# Side-chain swaps in a minibinder against an exonuclease domain

An aspartate on a strand, with other acidic side chains gathered around it, marked the site on this target, an exonuclease domain-containing protein from Alphaproteobacteria. The binder had 67 residues in three helices. All structures and changes in binding were computed, not measured.

Target sequence: MHLTAAIPKAPPLAGAFRFFALDVETANRQRSSICQIGIAGVRPDNSIETWSTYVDPLTEDWSCTRIHGITARTVVGAPVFPDVLPLLSGMLNGFTVYQHSHFDKGAVNSACGLAGITPPDWKWMDSLIVARRAWPELRGNGGHGLGNLKTYLGLNFEHHDAEEDARAAAEVVLHAERRRAD

Starting binder: HYFHNLSEEERENLQDAFDDLLDAVGGDRADATRIMQAWLRDAAADGDDFDAFFRRLSKFIERLFRQ

The two are predicted to dock like this:
């Protein structure tokens, strides 16, 4: 049988970056069930470039579709996580990688564990912590989840997927930097 | 209770999420309560900590406002 590894359609991000943000969606409650990965790269001039891929989690359990709208049909033909990881490492190794909470590191590490792969040693940072420090006024006023931060900071997105959420996390860091400068 | 030792901030964030959920379901408190209780039961069964729970809940509520 010919086993052809699927690859992401979009080419990996290249060039100079200050830091990245990463967001995942999972098919079900198991953190290993990654079905979409979004990356936002912040360039030296603070412009943001994004990359994303669907991932085939190899599962029949799609209980989290109600959260993000991704179904088993959505990921037909998508690469499996072990085939995506080298592309992520090529982009992210040596850089700070923001996540909004600790969930995304847990998901990547769990997916690596399921595949028998040593998890990457990326320099994880947490944009939720950044946001709590920058905007203490949001305590009791919607909190510091990306949804409320998008509204509070005027970040308008159309799709609300892992790519958009990775961009939102990067924007949170940039807005927090500007607030400290003021 | 399920989320032992929630900080004051975490408790306030949960209340705000409930208020957002209530708005998303048109002010139907019984429906909002039923949905939140289901989310809490699922988080308990999965062993989620508060940050993981809140991340998923927040995405769900955001999606409801777009529908």
């Amino acid at each position: 049988m010919h086993l052809t590894a699927a690859i992401p359609k979009a080419p990996p991000l290249a060039g100079a970056f200050r830091f990245f943000a990463l967001d995942v969606e999972t098919a079900n409650r198991q953190r290993s069930s990654i079905c979409q990965i979004g990356i936002a790269g912040v360039r030296p001039d603070n412009s943001i470039e994004t990359w994303s891929t669907y991932v085939d989690p190899l599962t029949e359990d799609w209980s989290c579709t109600r959260i993000h709208g991704i179904t088993a049909r959505t990921v037909v033909g998508a690469p499996v996580f072990p085939d995506v990881l080298p592309l992520l490492s090529g982009m992210l190794n040596g850089f700070t990688v923001y996540q909004h909470s600790h969930f995304d590191k847990g998901a990547v590490n769990s997916a690596c564990g399921l595949a028998g792969i040593t998890p990457p040693d990326w320099k994880w940072m947490d944009s939720l912590i950044v946001a709590r420090r920058a905007w203490p006024e949001l305590r009791g006023n919607g909190g510091h989840g990306l949804g409320n931060l998008k509204t509070y900071l005027g970040l308008n997105f159309e799709h609300h997927d892992a790519e958009e959420d990775a961009r939102a996390a990067a924007e949170v860091v940039l807005h927090a930097e500007r607030r400290r400068a003021d | 209770h399920y989320f032992h030792n929630l900080s004051e901030e975490e408790r306030e964030n949960l209340q705000d999420a409930f208020d957002d959920l209530l708005d998303a379901v048109g002010g139907d408190r019984a429906d909002a309560t039923r949905i939140m209780q289901a989310w809490l039961r699922d988080a308990a069964a999965d062993g989620d900590d508060f940050d993981a729970f809140f991340r998923r809940l927040s995405k769900f509520i955001e999606r409801l406002f777009r529908q």

That aspartate, target D23, formed salt bridges with R55 and K59 on the binder's third helix. Helix 1 lay along the target's loop from R139 to G142, and helix 2 met target R29. Each round altered the template, meaning the best design so far. Below, residues belong to the binder unless assigned to the target.

## Round 1: E9K

E9, on helix 1, formed a salt bridge with target R132 and rested against target R139. Against the target, E9K made for a worse predicted binder and was dropped. The variant could not be placed reliably, so its contacts were unknown, but a lysine near two arginines was plausibly repelled.

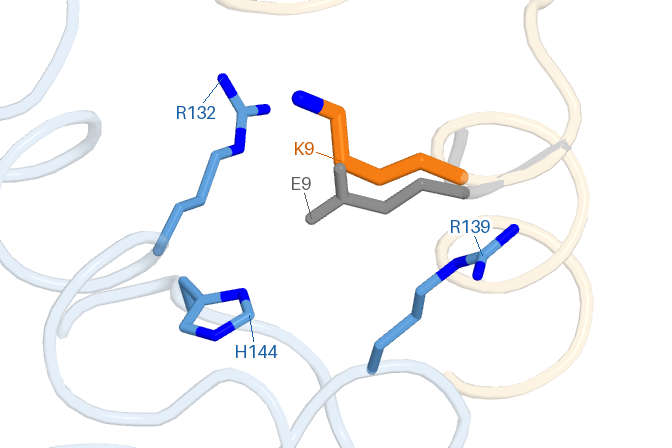
E9K laid onto the earlier pose, with the old side chain gray, the new one orange, and target R132, R139 and H144 blue. Only one of the repeated predictions is pictured each time, with dashes for its possible hydrogen bonds; the description keeps to bonds found in a majority of the models.

## Round 2: D20E

D20, on helix 1, had no lasting contact with the target. Once D20E was made, the binder was predicted to grip far more tightly, and it became the template.

E20 made a backbone-to-backbone hydrogen bond with target G142, lay against target G145 and N148, and hydrogen-bonded to the backbone of target G147 and N148. The extra methylene probably brought the carboxylate within reach of this glycine-rich stretch. The pose also shifted: E9 exchanged target R132 for target H102, and N13 bonded to that arginine instead.

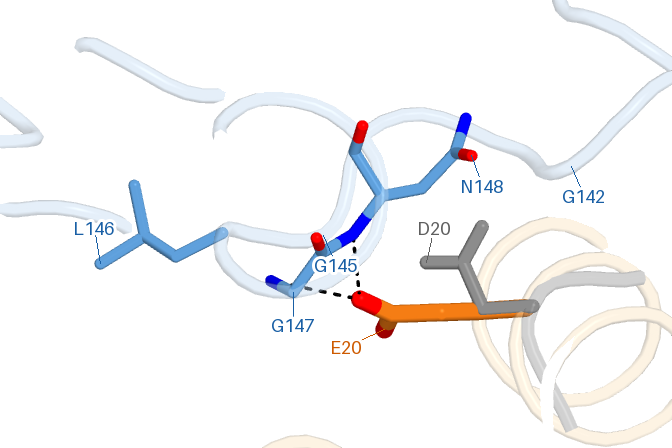
D20E, with the old binder laid onto the new pose, beside target G142, G145, L146, G147 and N148.

## Round 3: D48N

D48, in the loop before helix 3, formed a salt bridge with target R29. The D48N variant, set against the template, was a weaker binder in the prediction and was discarded. N48 held no steady contact. Since the two side chains are similar in size, the missing charge was the likely cause.

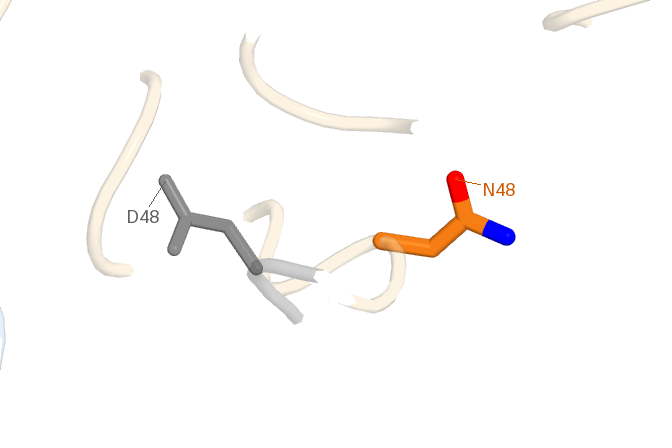
D48N, with the old binder laid onto the new pose and no target residue near enough to draw.

## Round 4: N13H and E62Q

N13, on helix 1, hydrogen-bonded to target R132, while E62, on helix 3, paired with target K150 near the like charge of target D165. So, the double swap versus the template: the variant was predicted to bind far more weakly, and the template stayed.

H13 kept a bond to target R132 and leaned on target L128, but Q62 only grazed its neighbours. Either the lost salt bridge or the bulkier ring could have been responsible.

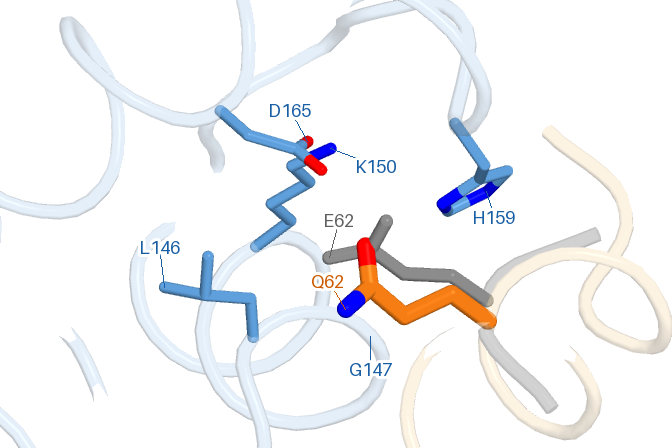
E62Q among target L146, G147, K150, H159 and D165.

## Round 5: K59N and R66A

On helix 3, K59 formed salt bridges with target D23, E25 and D165, and binder R66 lay against target H160. The predicted effect of K59N with R66A on binding was a reduction, so neither was kept.

N59 touched only target I67, and A66 scarcely reached the histidine. Removing a positive charge from the acidic cluster seemed the likelier cost, although the pairing left that unproven.

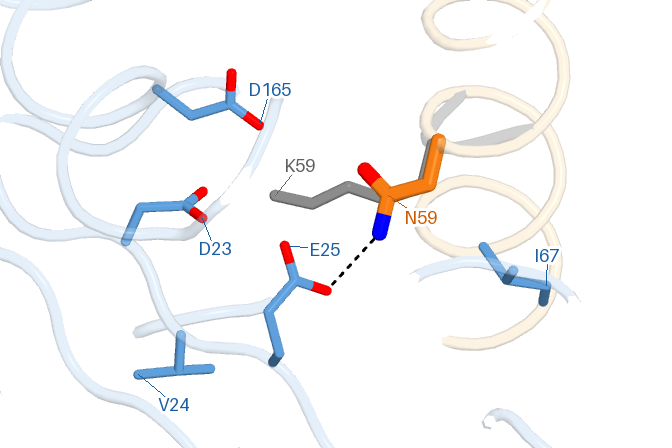
K59N with target D23, V24, E25, I67 and D165.

## Round 6: K59W

The same lysine, salt-bridged to the acidic cluster, was now replaced alone. K59W made for a worse binder in the model, and the template stood. W59 hydrogen-bonded to target E25 and pressed against target E25, I67, H68 and F103. The broader packing apparently could not make up for the lost charge.

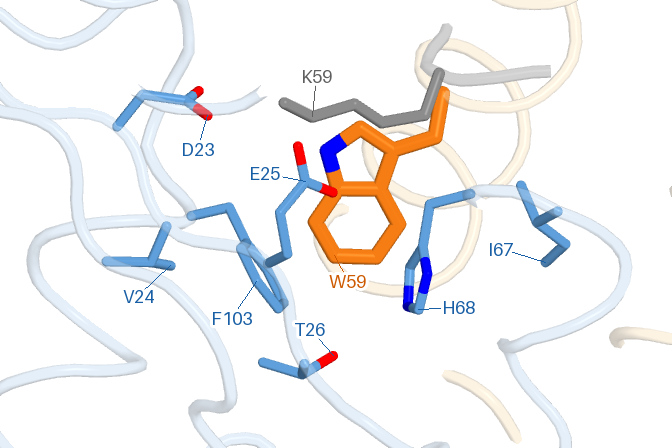
K59W with target D23, V24, E25, T26, I67, H68 and F103.

## Round 7: D48E and D51N

D48 paired with target R29, while D51, on helix 3, merely brushed target R31, H102 and F103. Once both swaps were made, the binder was expected to grip about as tightly as the template, which was retained.

E48 rested on target R29 without the salt bridge, D42 gained a bridge to that arginine, and N51 remained peripheral. Unlike D48N, D48E preserved the loop's negative charge, which may have been enough.

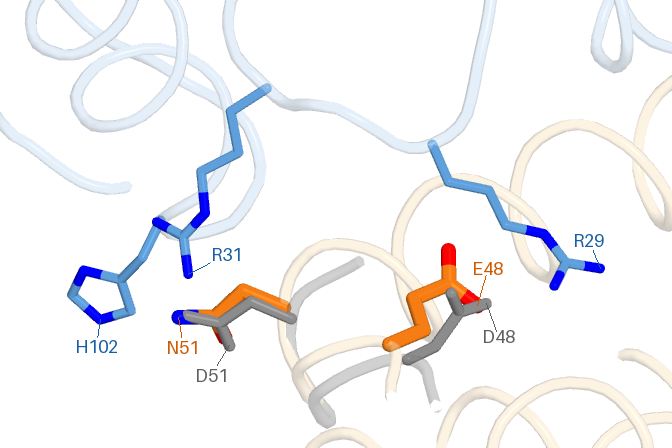
D48E and D51N near target R29, R31 and H102.

## Round 8: D51F

D51, in only glancing contact with target R31, H102 and F103, became phenylalanine. Set against the template, the D51F variant was a far weaker predicted binder and was set aside.

F51 settled against target H102, and R55 lost a hydrogen bond to target S101. The large nonpolar ring may have disturbed its neighbours, but the contacts did not explain so large a drop.

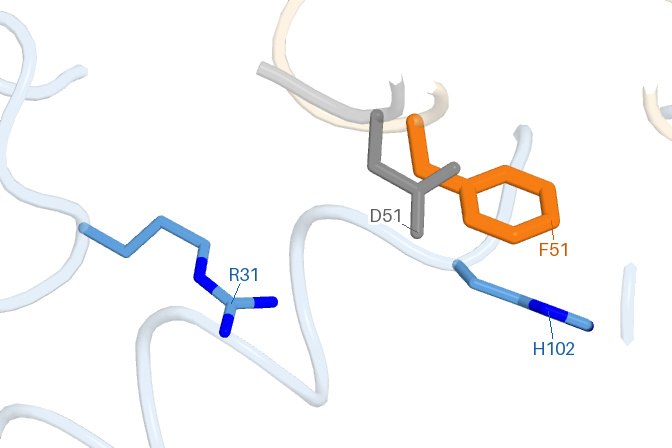
D51F beside target R31 and H102.

## Round 9: D51E and R56G

D51 again began at the fringe of target R31, H102 and F103. Further along helix 3, R56 lay against target I67 and, despite their like charges, target R29. So, this pair versus the template: computed binding was far weaker, and both swaps were dropped.

No trustworthy pose emerged. Glycine removes side-chain packing and tends to destabilize helices, which offered one explanation, though D51E could also have contributed.

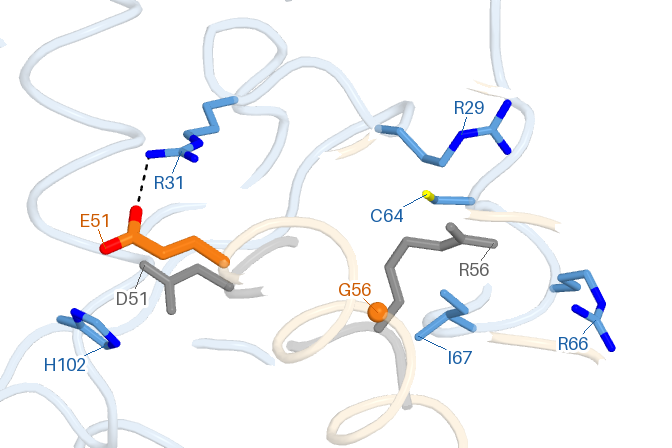
D51E and R56G with target R29, R31, C64, R66, I67 and H102.

## Round 10: F60L

F60, on helix 3, only skimmed target I67. The modelled effect of F60L on binding, judged against the template, was a reduction, and phenylalanine stayed.

L60 skimmed the same residue, so direct contact explained little. Elsewhere, E20, R55 and F65 lost contacts with target G145, S101 and G147, respectively. Perhaps the ring had helped hold the binder's helices in position.

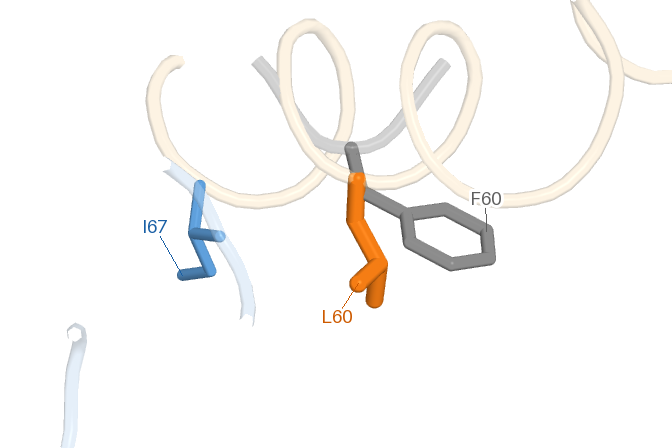
F60L next to target I67.

## Round 11: N13D

N13, hydrogen-bonded to target R132, was exchanged for its acidic counterpart. Against the target, N13D made for a far worse predicted binder and was not kept.

D13 formed a salt bridge with target R132, as did E9, but D16 lost its own bridge to that arginine. The acids probably competed for one partner. A new salt bridge has to be weighed against whatever it displaces.

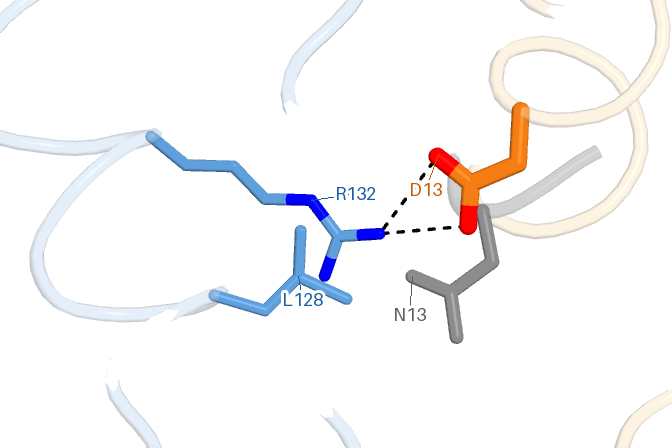
N13D beside target L128 and R132.

## Round 12: F65T and R66Q

Near the end of helix 3, F65 covered target G147 and N148, and binder R66 touched target H160. With both swaps made, the binder was predicted to grip more loosely, leaving the template unchanged.

Q66 stayed against the histidine and added a hydrogen bond to it, whereas T65 hardly reached target G147. This suggested lost aromatic packing as the cause, without isolating it.

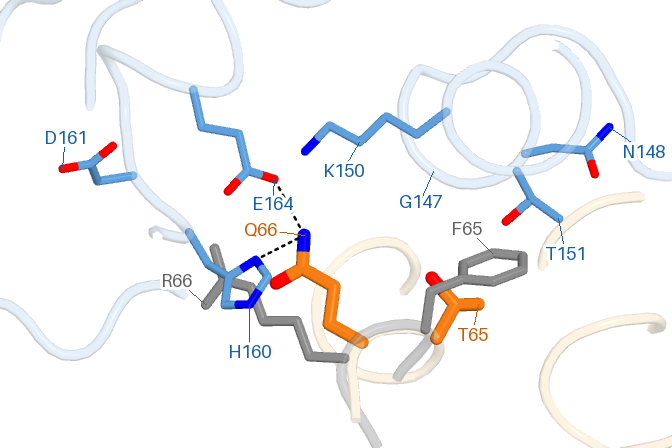
F65T and R66Q with target G147, N148, K150, T151, H160, D161 and E164.

## Round 13: E9Y and D19H

On helix 1, E9 hydrogen-bonded to target H102 near the like charge of target D126. D19 lay on target G140 and G142, bonding to the former's backbone. Set against the template, the variant was an equivalent binder in the prediction and was not adopted.

Y9 nestled against target H102, L128 and I129 and hydrogen-bonded to target D126. H19 kept the packing but lost the backbone bond. Gains and losses may have cancelled, or both swaps may have mattered little.

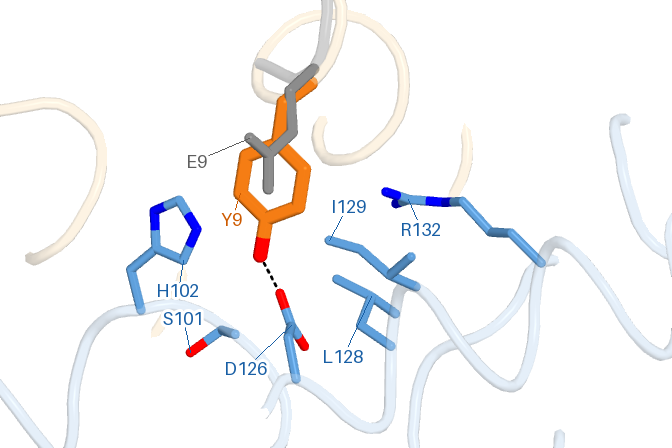
E9Y among target S101, H102, D126, L128, I129 and R132.

## Round 14: D19T and R63W

D19 held target G140 and G142, while R63, on helix 3, touched target I67 and hydrogen-bonded to its backbone. So, D19T with R63W versus the template: predicted binding was far weaker, and the template remained.

W63 lay against target R66 and I67 and bonded to the former's backbone. T19 had no stable contact, and D16 lost its packing and backbone bond with target H144. A looser hold on that loop was a plausible cause, though neither swap was tested alone.

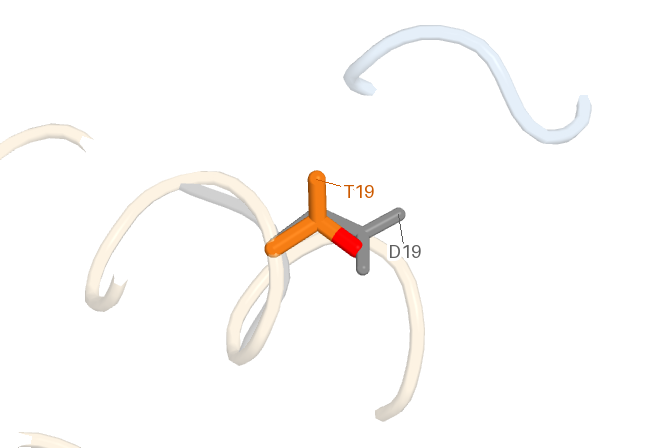
D19T, with the old binder laid onto the new pose and no target residue close enough to show.

## Round 15: D23Q and D46H

Binder D23, on helix 1, rested on target G142, and D46, on helix 2, on target R29. The computed effect of D23Q with D46H on binding was an improvement, and both entered the template.

Each new side chain kept the old packing. Q23 added a hydrogen bond to target N148, and D42 gained a salt bridge with target R29. Either gain might have helped, so the credit could not be assigned to one swap.

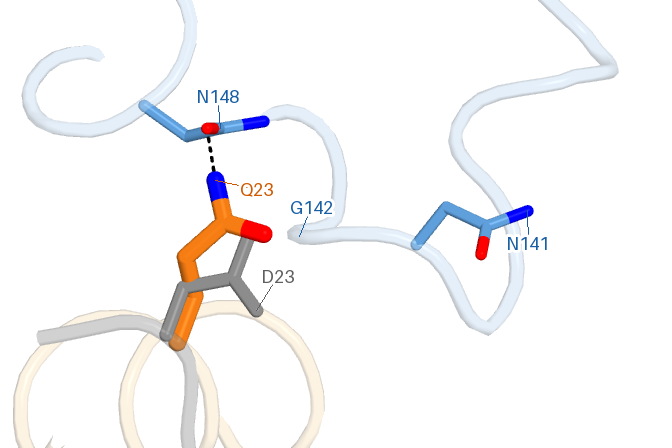
D23Q beside target N141, G142 and N148.

## Round 16: F65Y

F65 lay over target G147 and N148. F65Y made for an essentially unchanged binder in the model, and the template kept phenylalanine. Y65 covered the same residues, suggesting that the ring did the work and the hydroxyl added little.

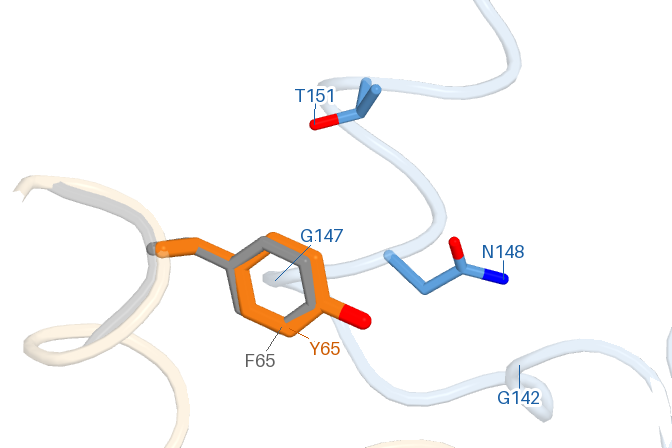
F65Y with target G142, G147, N148 and T151.

## Round 17: D16Y

D16, on helix 1, paired with target R132, touched target G143 and H144, and hydrogen-bonded to that histidine's backbone and side chain. Once D16Y was made, the binder was expected to grip far more loosely, and the swap was rejected.

Y16 merely leaned on target R132 and R139. The pose shifted, and E12 lost its salt bridge with target R139. A bulky, neutral ring apparently could not reproduce the small carboxylate's polar network.

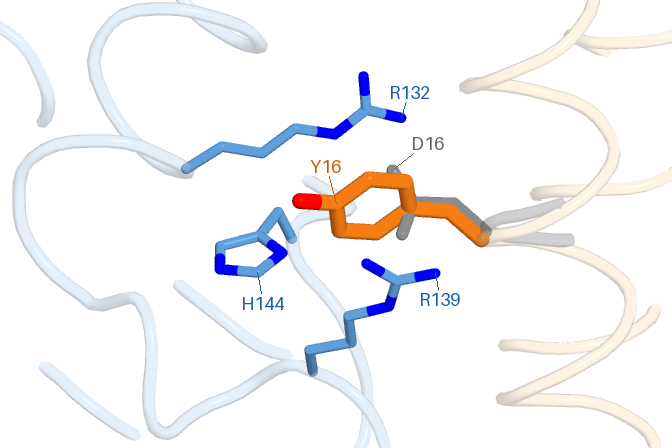
D16Y, with the old binder laid onto the new pose, near target R132, R139 and H144.

## Round 18: A52L

A52, on helix 3, only just reached target R31 and F103. The A52L variant, set against the template, was a stronger predicted binder and replaced it.

L52 fitted against target R29 and F103, and D48 gained packing with that arginine. Leucine probably filled space that alanine had left open, outweighing losses that included the bond from Q23 to target N148.

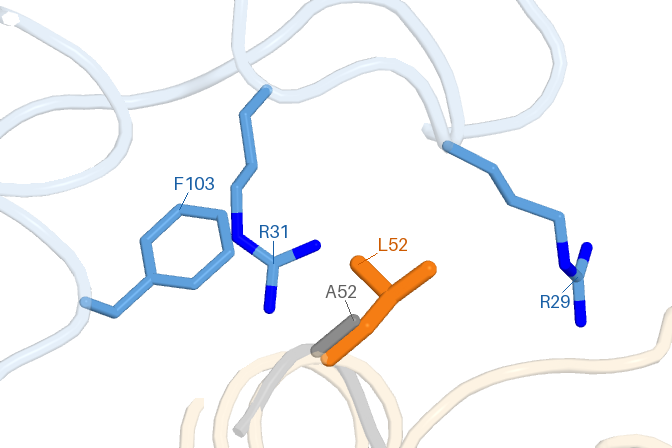
A52L with target R29, R31 and F103.

## The resulting design

The best design overall carried D20E, D23Q, D46H and A52L. It was predicted to bind far better than the start, with a confidently modelled interface.

Final sequence: HYFHNLSEEERENLQDAFDELLQAVGGDRADATRIMQAWLRDAAAHGDDFDLFFRRLSKFIERLFRQ

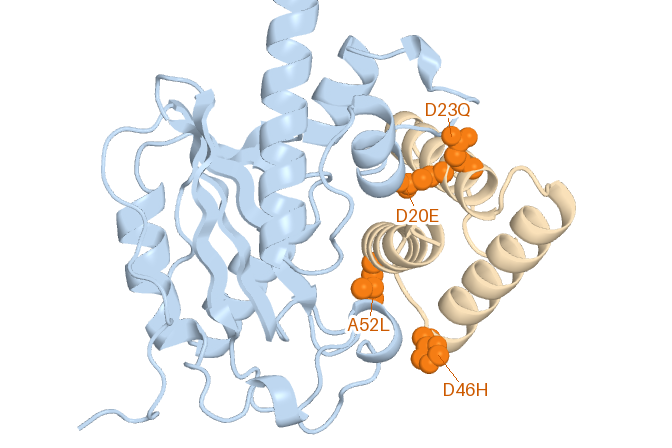
The whole final complex, with the target pale blue, the binder pale orange, and side chains that differ from the start as orange spheres.

## What this target wants from a binder

On helix 1, the predictions favored acids of suitable length along the target's glycine-rich stretch: aspartate at 16 for target R132 and H144, and glutamate at 20 for the backbone of target G147 and N148. Neutral asparagine suited position 13, while D19 and Q23 lay against target G142.

On helix 3, they favored lysine at 59 in the target's acidic cluster, which the unvaried R55 also engaged. Leucine at 52 and an aromatic ring at 65 supplied packing, while E62 paired with target K150 and R63 bonded to the target's backbone. Around target R29, the preferred design kept an acid at 48 beside D42 and H46, although H46 was only ever introduced together with Q23.

The predictions disfavored lysine at 9, an added acid at 13, large rings at 16, 51 or 59, loss of charge at 48, and leucine in place of F60, even though that phenylalanine scarcely met the target.